# Fitting a nanobody to a helical face of SpoVG

A surface that mixes hydrocarbon with charge poses a chemical problem: a binder must displace water from the nonpolar groups without stranding the charged ones. The site considered here, on the putative septation protein SpoVG, is a helix bearing alanines, leucines and glutamates, bordered by strands and acidic loops.

Target sequence: MVEITEVRIYKMENSGNLKAYATVTLDESYAVHGLKVLEGEKGLWVSMPATKSKKTGEFKDVFHPISPEAREGLVAAVLLKYGDDGVGEAS

Starting nanobody: EVQLVESGGGLVQPGGSLTLSCAASGFTVSDYVSAWYRQAPGKKRELVAFIRGSGYIHYMDSVKGRFTISRDNAKNSVYLQMNSLRAEDTAVYYCAALDMDTNRISWGQGTLVTVSS

Modelled complex:
């Protein structure tokens, strides 16, 4: 099973729905950028990296977990790291 | 009502050991992701370790091999065994629980660990 070996959180200073960007490192070897922590009606959720289709304008994931176990592990790692104190800087 | 109560903090010499306990009420620990955080003087709070309901465990690199997180479902409790303690491990340690249905974190009040001669 792929291990999430590092998570970096960049918290937004503003109060909008976007709370943070996240980067995760897999097996000390691969970095995945573009995860987001968003606030919705029923709590926080984690958005996967996506690209916008030139034809339809719709966003499609470029990276996502494909099993429930992998999804829970990724989401938990991101949200627990989001619980660290600190103010992320938006670029 | 979700509550987390830490205990076991104290003063210990470098190289010593402590066991922190987190008693949970209002929820079943095996249904949540349980975590330990710490905040050293003048530093930001940081994640130390977590254990998922499935039993999967993760440690921060600086504590890997020295700290062990565990869960006792019968006592509805989570533990952090800290060995080979160093001065840089001095911090307030917080127990936390992540609800994977709502993605909300509940926090304990913290317990102070001081590693000093």
């Amino acid at each position: 099973m792929v291990e999430i070996t590092e998570v970096r959180i960049y918290k937004m200073e503003n109060s909008g729905n976007l709370k943070a960007y996240a980067t995760v490192t897999l097996d000390e070897s691969y970095a995945v950028h573009g995860l987001k922590v968003l606030e919705g009606e029923k709590g926080l959720w984690v958005s996967m990296p996506a690209t916008k289709s030139k034809k339809t304008g719709e966003f499609k994931d470029v990276f996502h977990p494909i099993s429930p176990e992998a999804r829970e592990g990724l989401v938990a790692a991101v949200l627990l790291k989001y619980g660290d104190d600190g103010v992320g800087e938006a670029s | 009502e979700v509550q987390l109560v830490e205990s076991g903090g104290g003063l210990v010499q470098p190289g010593g050991s402590l066991t922190l306990s987190c008693a949970a009420s209002g929820f079943t620990v095996s249904d949540y992701v349980s975590a330990w955080y710490r905040q050293a003087p003048g530093k930001k709070r940081e994640l130390v370790a977590f254990i998922r309901g499935s039993g999967y465990i993760h440690y921060m690199d600086s504590v890997k091999g020295r700290f062990t997180i565990s869960r006792d479902n019968a006592k509805n409790s989570v533990y952090l065994q800290m060995n080979s303690l160093r001065a840089e491990d001095t911090a307030v340690y917080y127990c936390a629980a992540l609800d994977m249905d709502t993605n909300r974190i509940s926090w304990g009040q913290g317990t102070l660990v001081t590693v000093s001669s």

All structures and binding effects here are computed, not measured, and may be mistaken. Each variant is built on the best design so far, called the incumbent, and compared with it. Edited residues always belong to the binder.

## CDR2 and CDR3 along the target helix

The first variant is Arg52→Tyr/Leu98→Ile. In CDR2, Arg52 forms salt bridges with target Glu69 and Glu72, while in CDR3, Leu98 rests against target Ala76, Leu79 and Leu80. The predicted effect is strongly unfavorable for binding. No reliable complex emerges, so the new contacts are unknown. Lost charge pairing, altered nonpolar packing or both could be responsible.

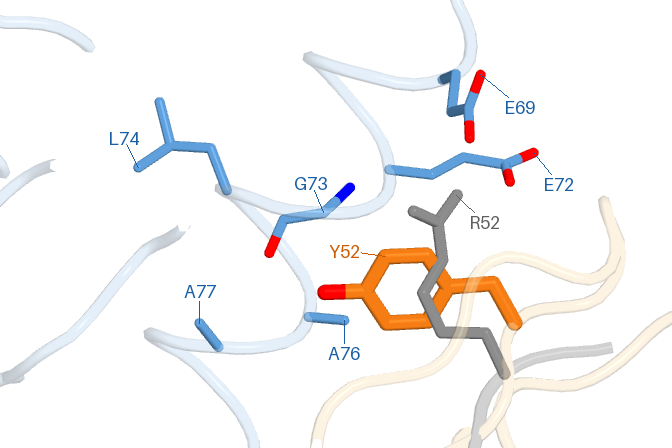
Arg52→Tyr near target Glu69, Glu72 and Gly73, with the old side chain gray, the new one orange and target residues blue. Here and below, any dashes link polar atoms that lie close in one sampled model; some don't hold up in repeat predictions, and the text doesn't count them.

Phe50→Glu replaces a CDR2 ring that lies on target Ala77 and Leu80. This variant's predicted affinity sinks far below the incumbent's. Its placement is uncertain, but burying a carboxylate against hydrocarbon would probably cost hydration and return little.

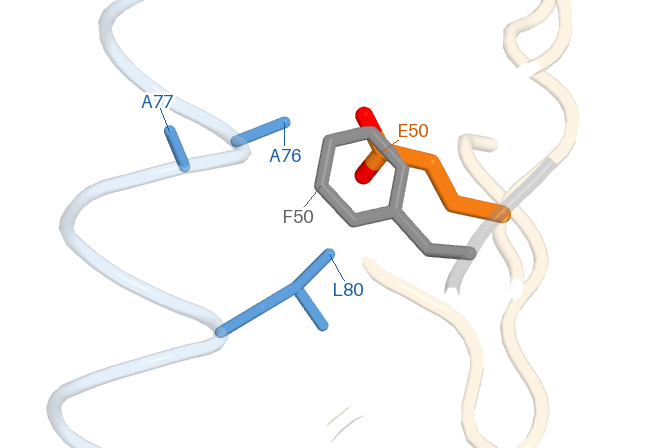
Phe50→Glu beside target Ala76, Ala77 and Leu80.

Tyr56→Glu/Asn103→Asp alters both loops. Tyr56 grazes target Glu3 and Ile4, while Asn103 hydrogen-bonds to the backbone of target Leu44 and touches Leu79. Next to the incumbent, this variant is predicted to bind much worse. No dependable arrangement is found. Added negative charge may suit this acidic site poorly, and aspartate lacks asparagine's side-chain hydrogen-bond donor.

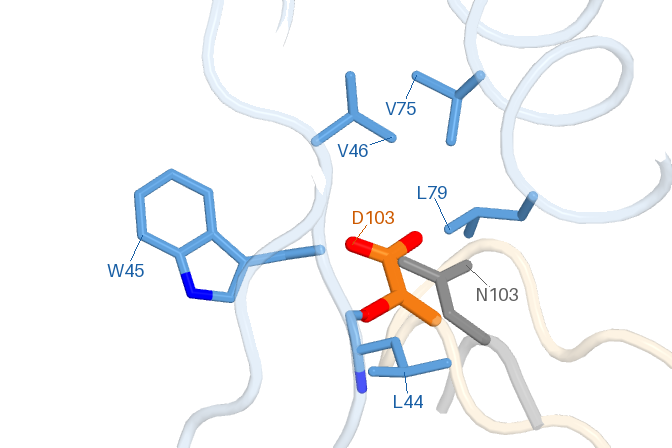
Asn103→Asp near target Leu44, Trp45 and Leu79.

Phe50→Arg/Thr102→Leu changes the ring over target Ala77 and Leu80, along with a CDR3 threonine that skims target Lys42, Gly43 and Leu44. With these edits, the modelled association seems to deteriorate sharply. The new contacts are unresolved. Position 50 may dislike charge of either sign, although the edit at 102 could share the blame.

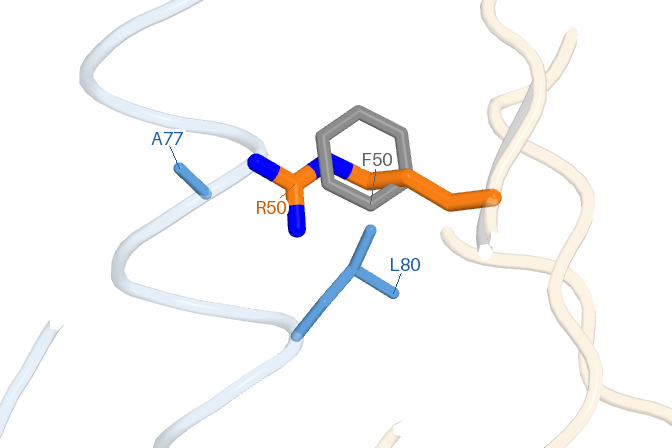
Phe50→Arg, overlaid on the incumbent's pose, with target Ala77 and Leu80.

Arg52→His changes only the residue that pairs with target Glu69 and Glu72. For this binder, the edit is expected to hinder binding. The variant cannot be placed with confidence. Histidine is shorter and mostly neutral, so it probably gives up the salt bridges with nothing to replace them.

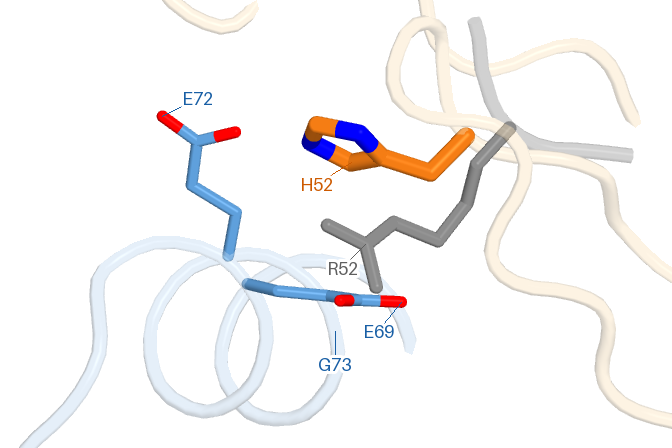
Arg52→His beside target Glu69, Glu72 and Gly73.

## The borders of the site

His58→Ile edits a CDR2 residue that hydrogen-bonds to the backbone of target Ile4 and leans on Thr5. Against the target, this variant is predicted to perform far worse than the incumbent. Its geometry is unsettled, but isoleucine's side chain cannot hydrogen-bond, which may weaken the hold on the target's N-terminal segment.

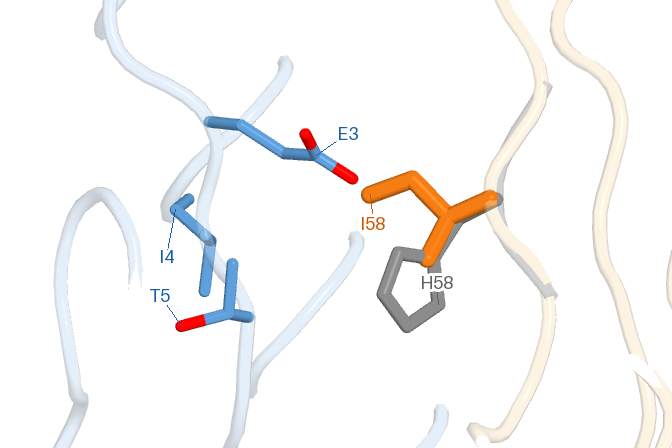
His58→Ile, overlaid on the incumbent's pose, with target Glu3, Ile4 and Thr5.

Ile105→Asn puts an amide where CDR3 meets target Leu80. The computed effect on binding is strongly unfavorable. No trustworthy bound structure results. Since the two side chains are similar in size, lost nonpolar character is a plausible cause.

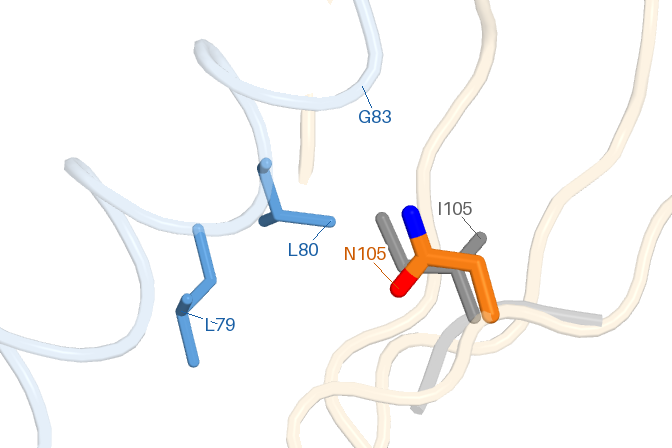
Ile105→Asn, overlaid on the incumbent's pose, with target Leu79, Leu80 and Gly83.

Thr102→Tyr enlarges a residue in only glancing contact with target Lys42, Gly43 and Leu44. This variant's computed affinity falls below the incumbent's. Its binding mode is unclear, and the threonine's faint contacts do not explain the loss.

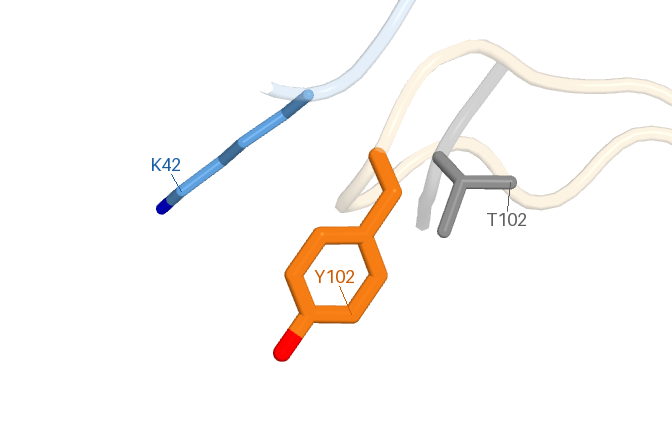
Thr102→Tyr near target Lys42.

## CDR3 and the target's paired leucines

Leu98→Val/Asn103→Leu shortens the side chain covering target Ala76, Leu79 and Leu80 and replaces the amide beside the backbone of target Leu44. Compared with the incumbent, the variant is expected to bind much worse. With no credible complex to inspect, reduced reach and a lost hydrogen bond both remain possible causes.

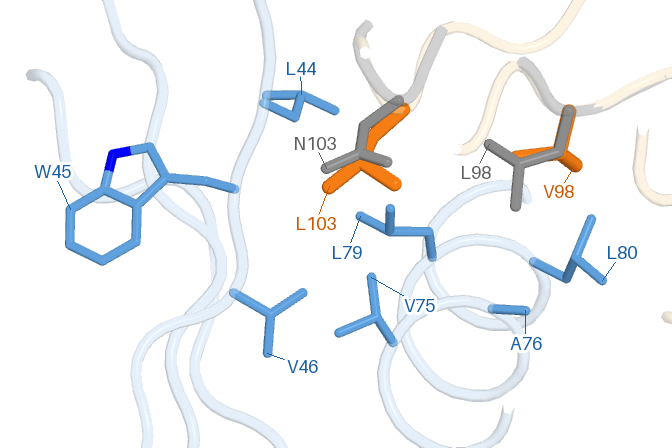
Leu98→Val/Asn103→Leu, overlaid on the incumbent's pose, with target Leu44, Ala76, Leu79 and Leu80.

Phe50→Met/Leu98→Gln changes two residues that converge on target Leu80. With this pair, the predicted association deteriorates greatly. Neither new side chain can be located reliably. A flexible chain and a polar amide may cover the helix less well than a ring and a leucine.

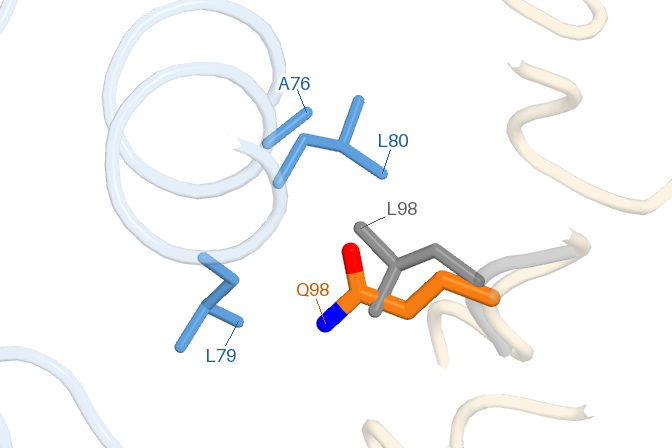
Leu98→Gln, overlaid on the incumbent's pose, with target Ala76, Leu79 and Leu80.

Leu98→Ile, now alone, presents an isomer of the original residue to target Ala76, Leu79 and Leu80. For this binder, the edit is predicted to hinder binding severely. The complex is again poorly defined. Isoleucine branches closer to the backbone, so shape apparently matters here even when hydrophobicity is preserved. This edit could by itself account for the first variant's loss.

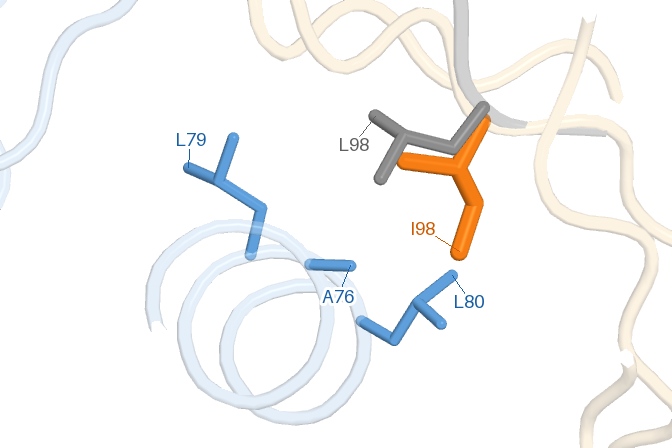
Leu98→Ile, overlaid on the incumbent's pose, with target Ala76, Leu79 and Leu80.

## Around the helix glutamates

Arg52→Val/Gly53→Arg is made on the starting design, which is still the incumbent. Arg52 pairs with target Glu69 and Glu72, whereas Gly53 has no steady partner. Against the target, this variant is predicted to perform better than the incumbent, and both edits are carried forward.

Val52 now touches target Glu72, and Arg53 engages the same glutamate through a salt bridge and a backbone hydrogen bond. Binder Ser54 gains hydrogen bonds to target Glu72 and contact with Glu69, although binder Met100 leaves target Ala76. The reorganized network probably more than repays the loss of Arg52, but neither edit can be credited alone.

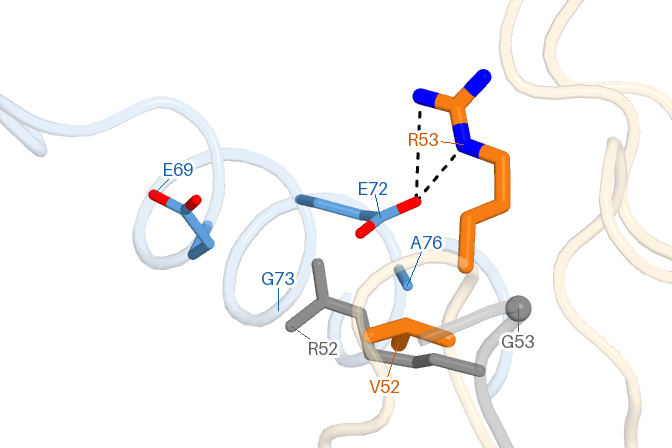
Arg52→Val/Gly53→Arg beside target Glu69, Glu72, Gly73 and Ala76.

Ala35→Thr/Arg53→Tyr alters a small CDR1 residue against target Leu80 and the arginine now paired with target Glu72. The predicted effect is highly unfavorable for binding. No convincing docked arrangement appears. Tyrosine cannot keep the salt bridge, and threonine may crowd the leucine.

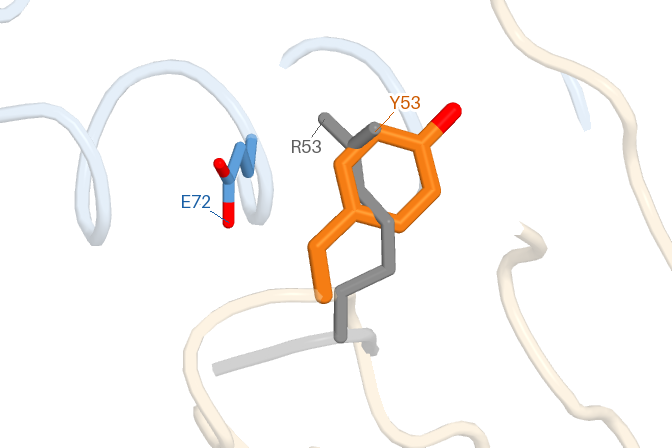
Arg53→Tyr beside target Glu72.

Arg53→Glu/Asn103→Phe reverses the charge facing target Glu72 and replaces the asparagine bonded to the backbone of target Leu44. The variant's modelled affinity drops far below the incumbent's. Glu53 sits close to the like charge of target Glu72. Phe103 contacts target Leu44, Trp45, Val75 and Leu79, but the hydrogen bond is gone. Repulsion, the missing bond or both apparently outweigh the broader nonpolar contact.

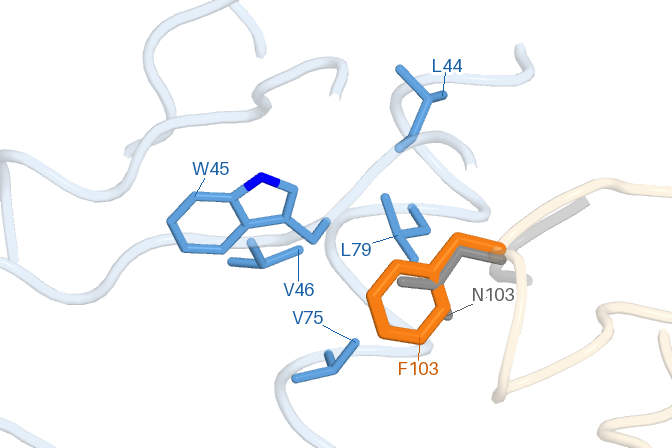
Asn103→Phe among target Leu44, Trp45, Val75 and Leu79.

Val33→Leu/Thr102→Ser lengthens a CDR1 residue resting on target Ala76 and trims the threonine that brushes target Lys42 through Leu44. Next to the incumbent, this variant is computed to bind far worse. Its contacts cannot be assigned. Leucine may be too large so near the helix, though the serine's role is not separable.

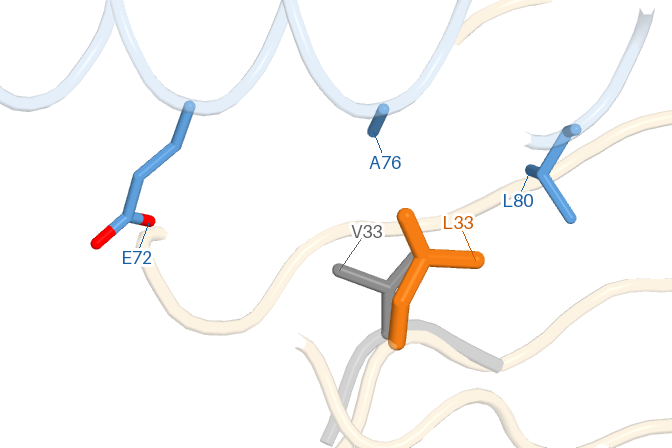
Val33→Leu near target Glu72, Ala76 and Leu80.

Val52→Leu/Ser54→Asn enlarges both neighbors of binder Arg53. Val52 touches target Glu72, while Ser54 hydrogen-bonds to it and contacts target Glu69. With these edits, the modelled association seems to weaken. Leu52 additionally reaches target Gly73, but Asn54 only skims the glutamates, and binder Tyr56 loses a hydrogen bond to the backbone of target Ile4. The lost polar contacts probably cost more than the added packing returns.

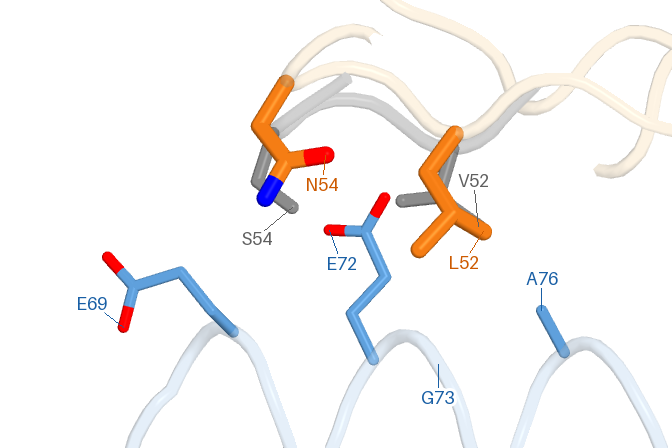
Val52→Leu/Ser54→Asn beside target Glu69, Glu72 and Gly73.

## The CDR2 backbone and the binder's sheet face

Ile57→Pro changes a CDR2 residue with no steady target contact. For this binder, the edit is predicted to help binding greatly, and it joins the incumbent. Pro57 itself only grazes target Glu3, but the binder shifts. Its Val33, Tyr37 and Phe50 gain contacts with target Glu72, Asp84 and Gly73, respectively, while its Lys44 and Arg45 give up contacts around target Gly83 and Asp85. Proline restricts the backbone and may favor a CDR2 shape that seats better, since its own contact hardly explains the gain.

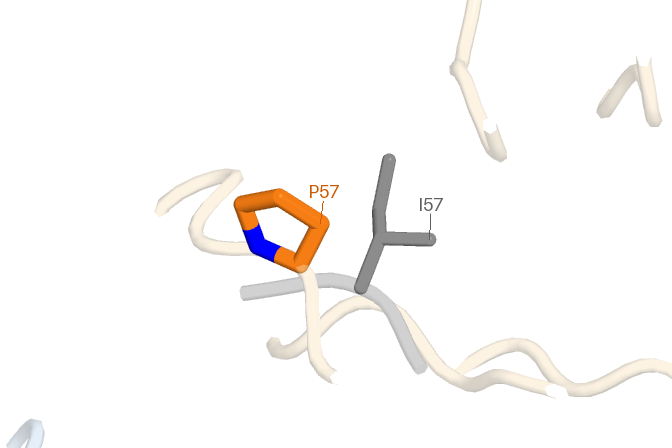
Ile57→Pro, with no target residue close enough to be drawn.

Ala35→Trp places the largest side chain where a methyl group meets target Leu80. Against the target, this variant is expected to perform far worse than the incumbent. No well-defined complex is obtained, plausibly because the indole cannot fit between binder and helix.

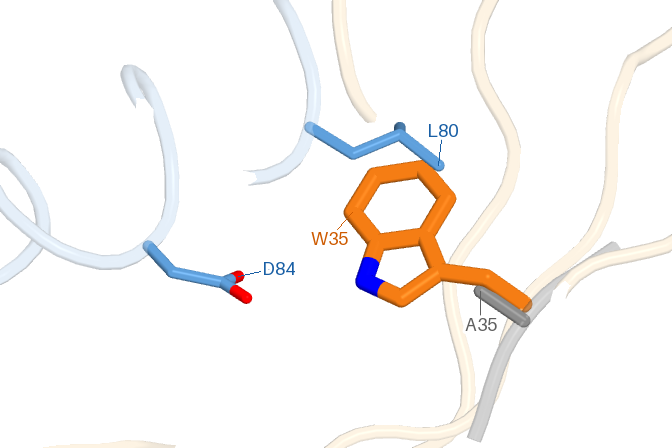
Ala35→Trp near target Leu80 and Asp84.

Phe50→Met/Ile105→Leu keeps both positions nonpolar. Phe50 now spans target Gly73, Ala76, Ala77 and Leu80, and Ile105 meets target Leu80 and Gly83. The computed effect is strongly unfavorable for binding. Met50 reaches the same residues as the ring, but Leu105 keeps only faint contact, and binder Tyr56 and Trp107 lose touch with target Glu69 and Asp84, respectively. Looser packing is a likely cause, and either edit could contribute.

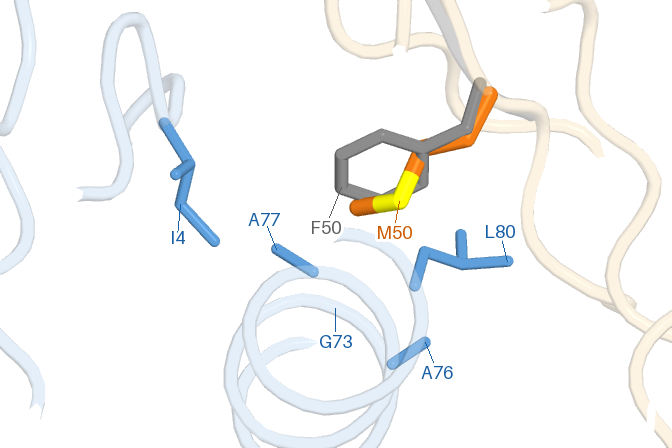
Phe50→Met with target Ile4, Gly73, Ala76, Ala77 and Leu80.

## The whole interface

The best design carries Arg52→Val/Gly53→Arg/Ile57→Pro. It is predicted to bind far better than the start, and its interface is modelled with confidence.

Final nanobody: EVQLVESGGGLVQPGGSLTLSCAASGFTVSDYVSAWYRQAPGKKRELVAFIVRSGYPHYMDSVKGRFTISRDNAKNSVYLQMNSLRAEDTAVYYCAALDMDTNRISWGQGTLVTVSS

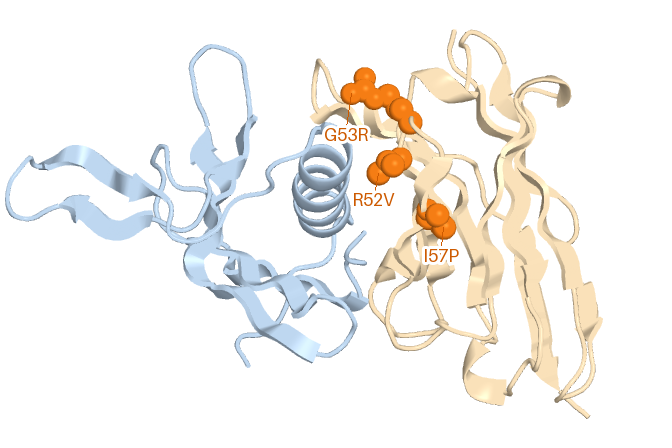
The final complex, with the target pale blue, the binder pale orange and the side chains that differ from the start as orange spheres.

The predictions favor closely fitted nonpolar side chains over target Ala76, Ala77, Leu79 and Leu80. The binder supplies these with compact Val33 and Ala35, aromatic Phe50, and branched Leu98 and Ile105. At the borders, the favored design keeps hydrogen-bonding residues, with binder Tyr37, His58 and Asn103 engaging the target backbone at Leu80, Ile4 and Leu44, respectively.

Near target Glu69 and Glu72, the predictions favor a positive charge with small neighbors, as in binder Val52, Arg53 and Ser54. They also favor proline at binder position 57, probably for its effect on the backbone. They argue against charge at binder position 50, bulk at 35, a polar residue at 105, isoleucine at 58 or 98, tyrosine at 102, and leaving the helix glutamates without a nearby arginine.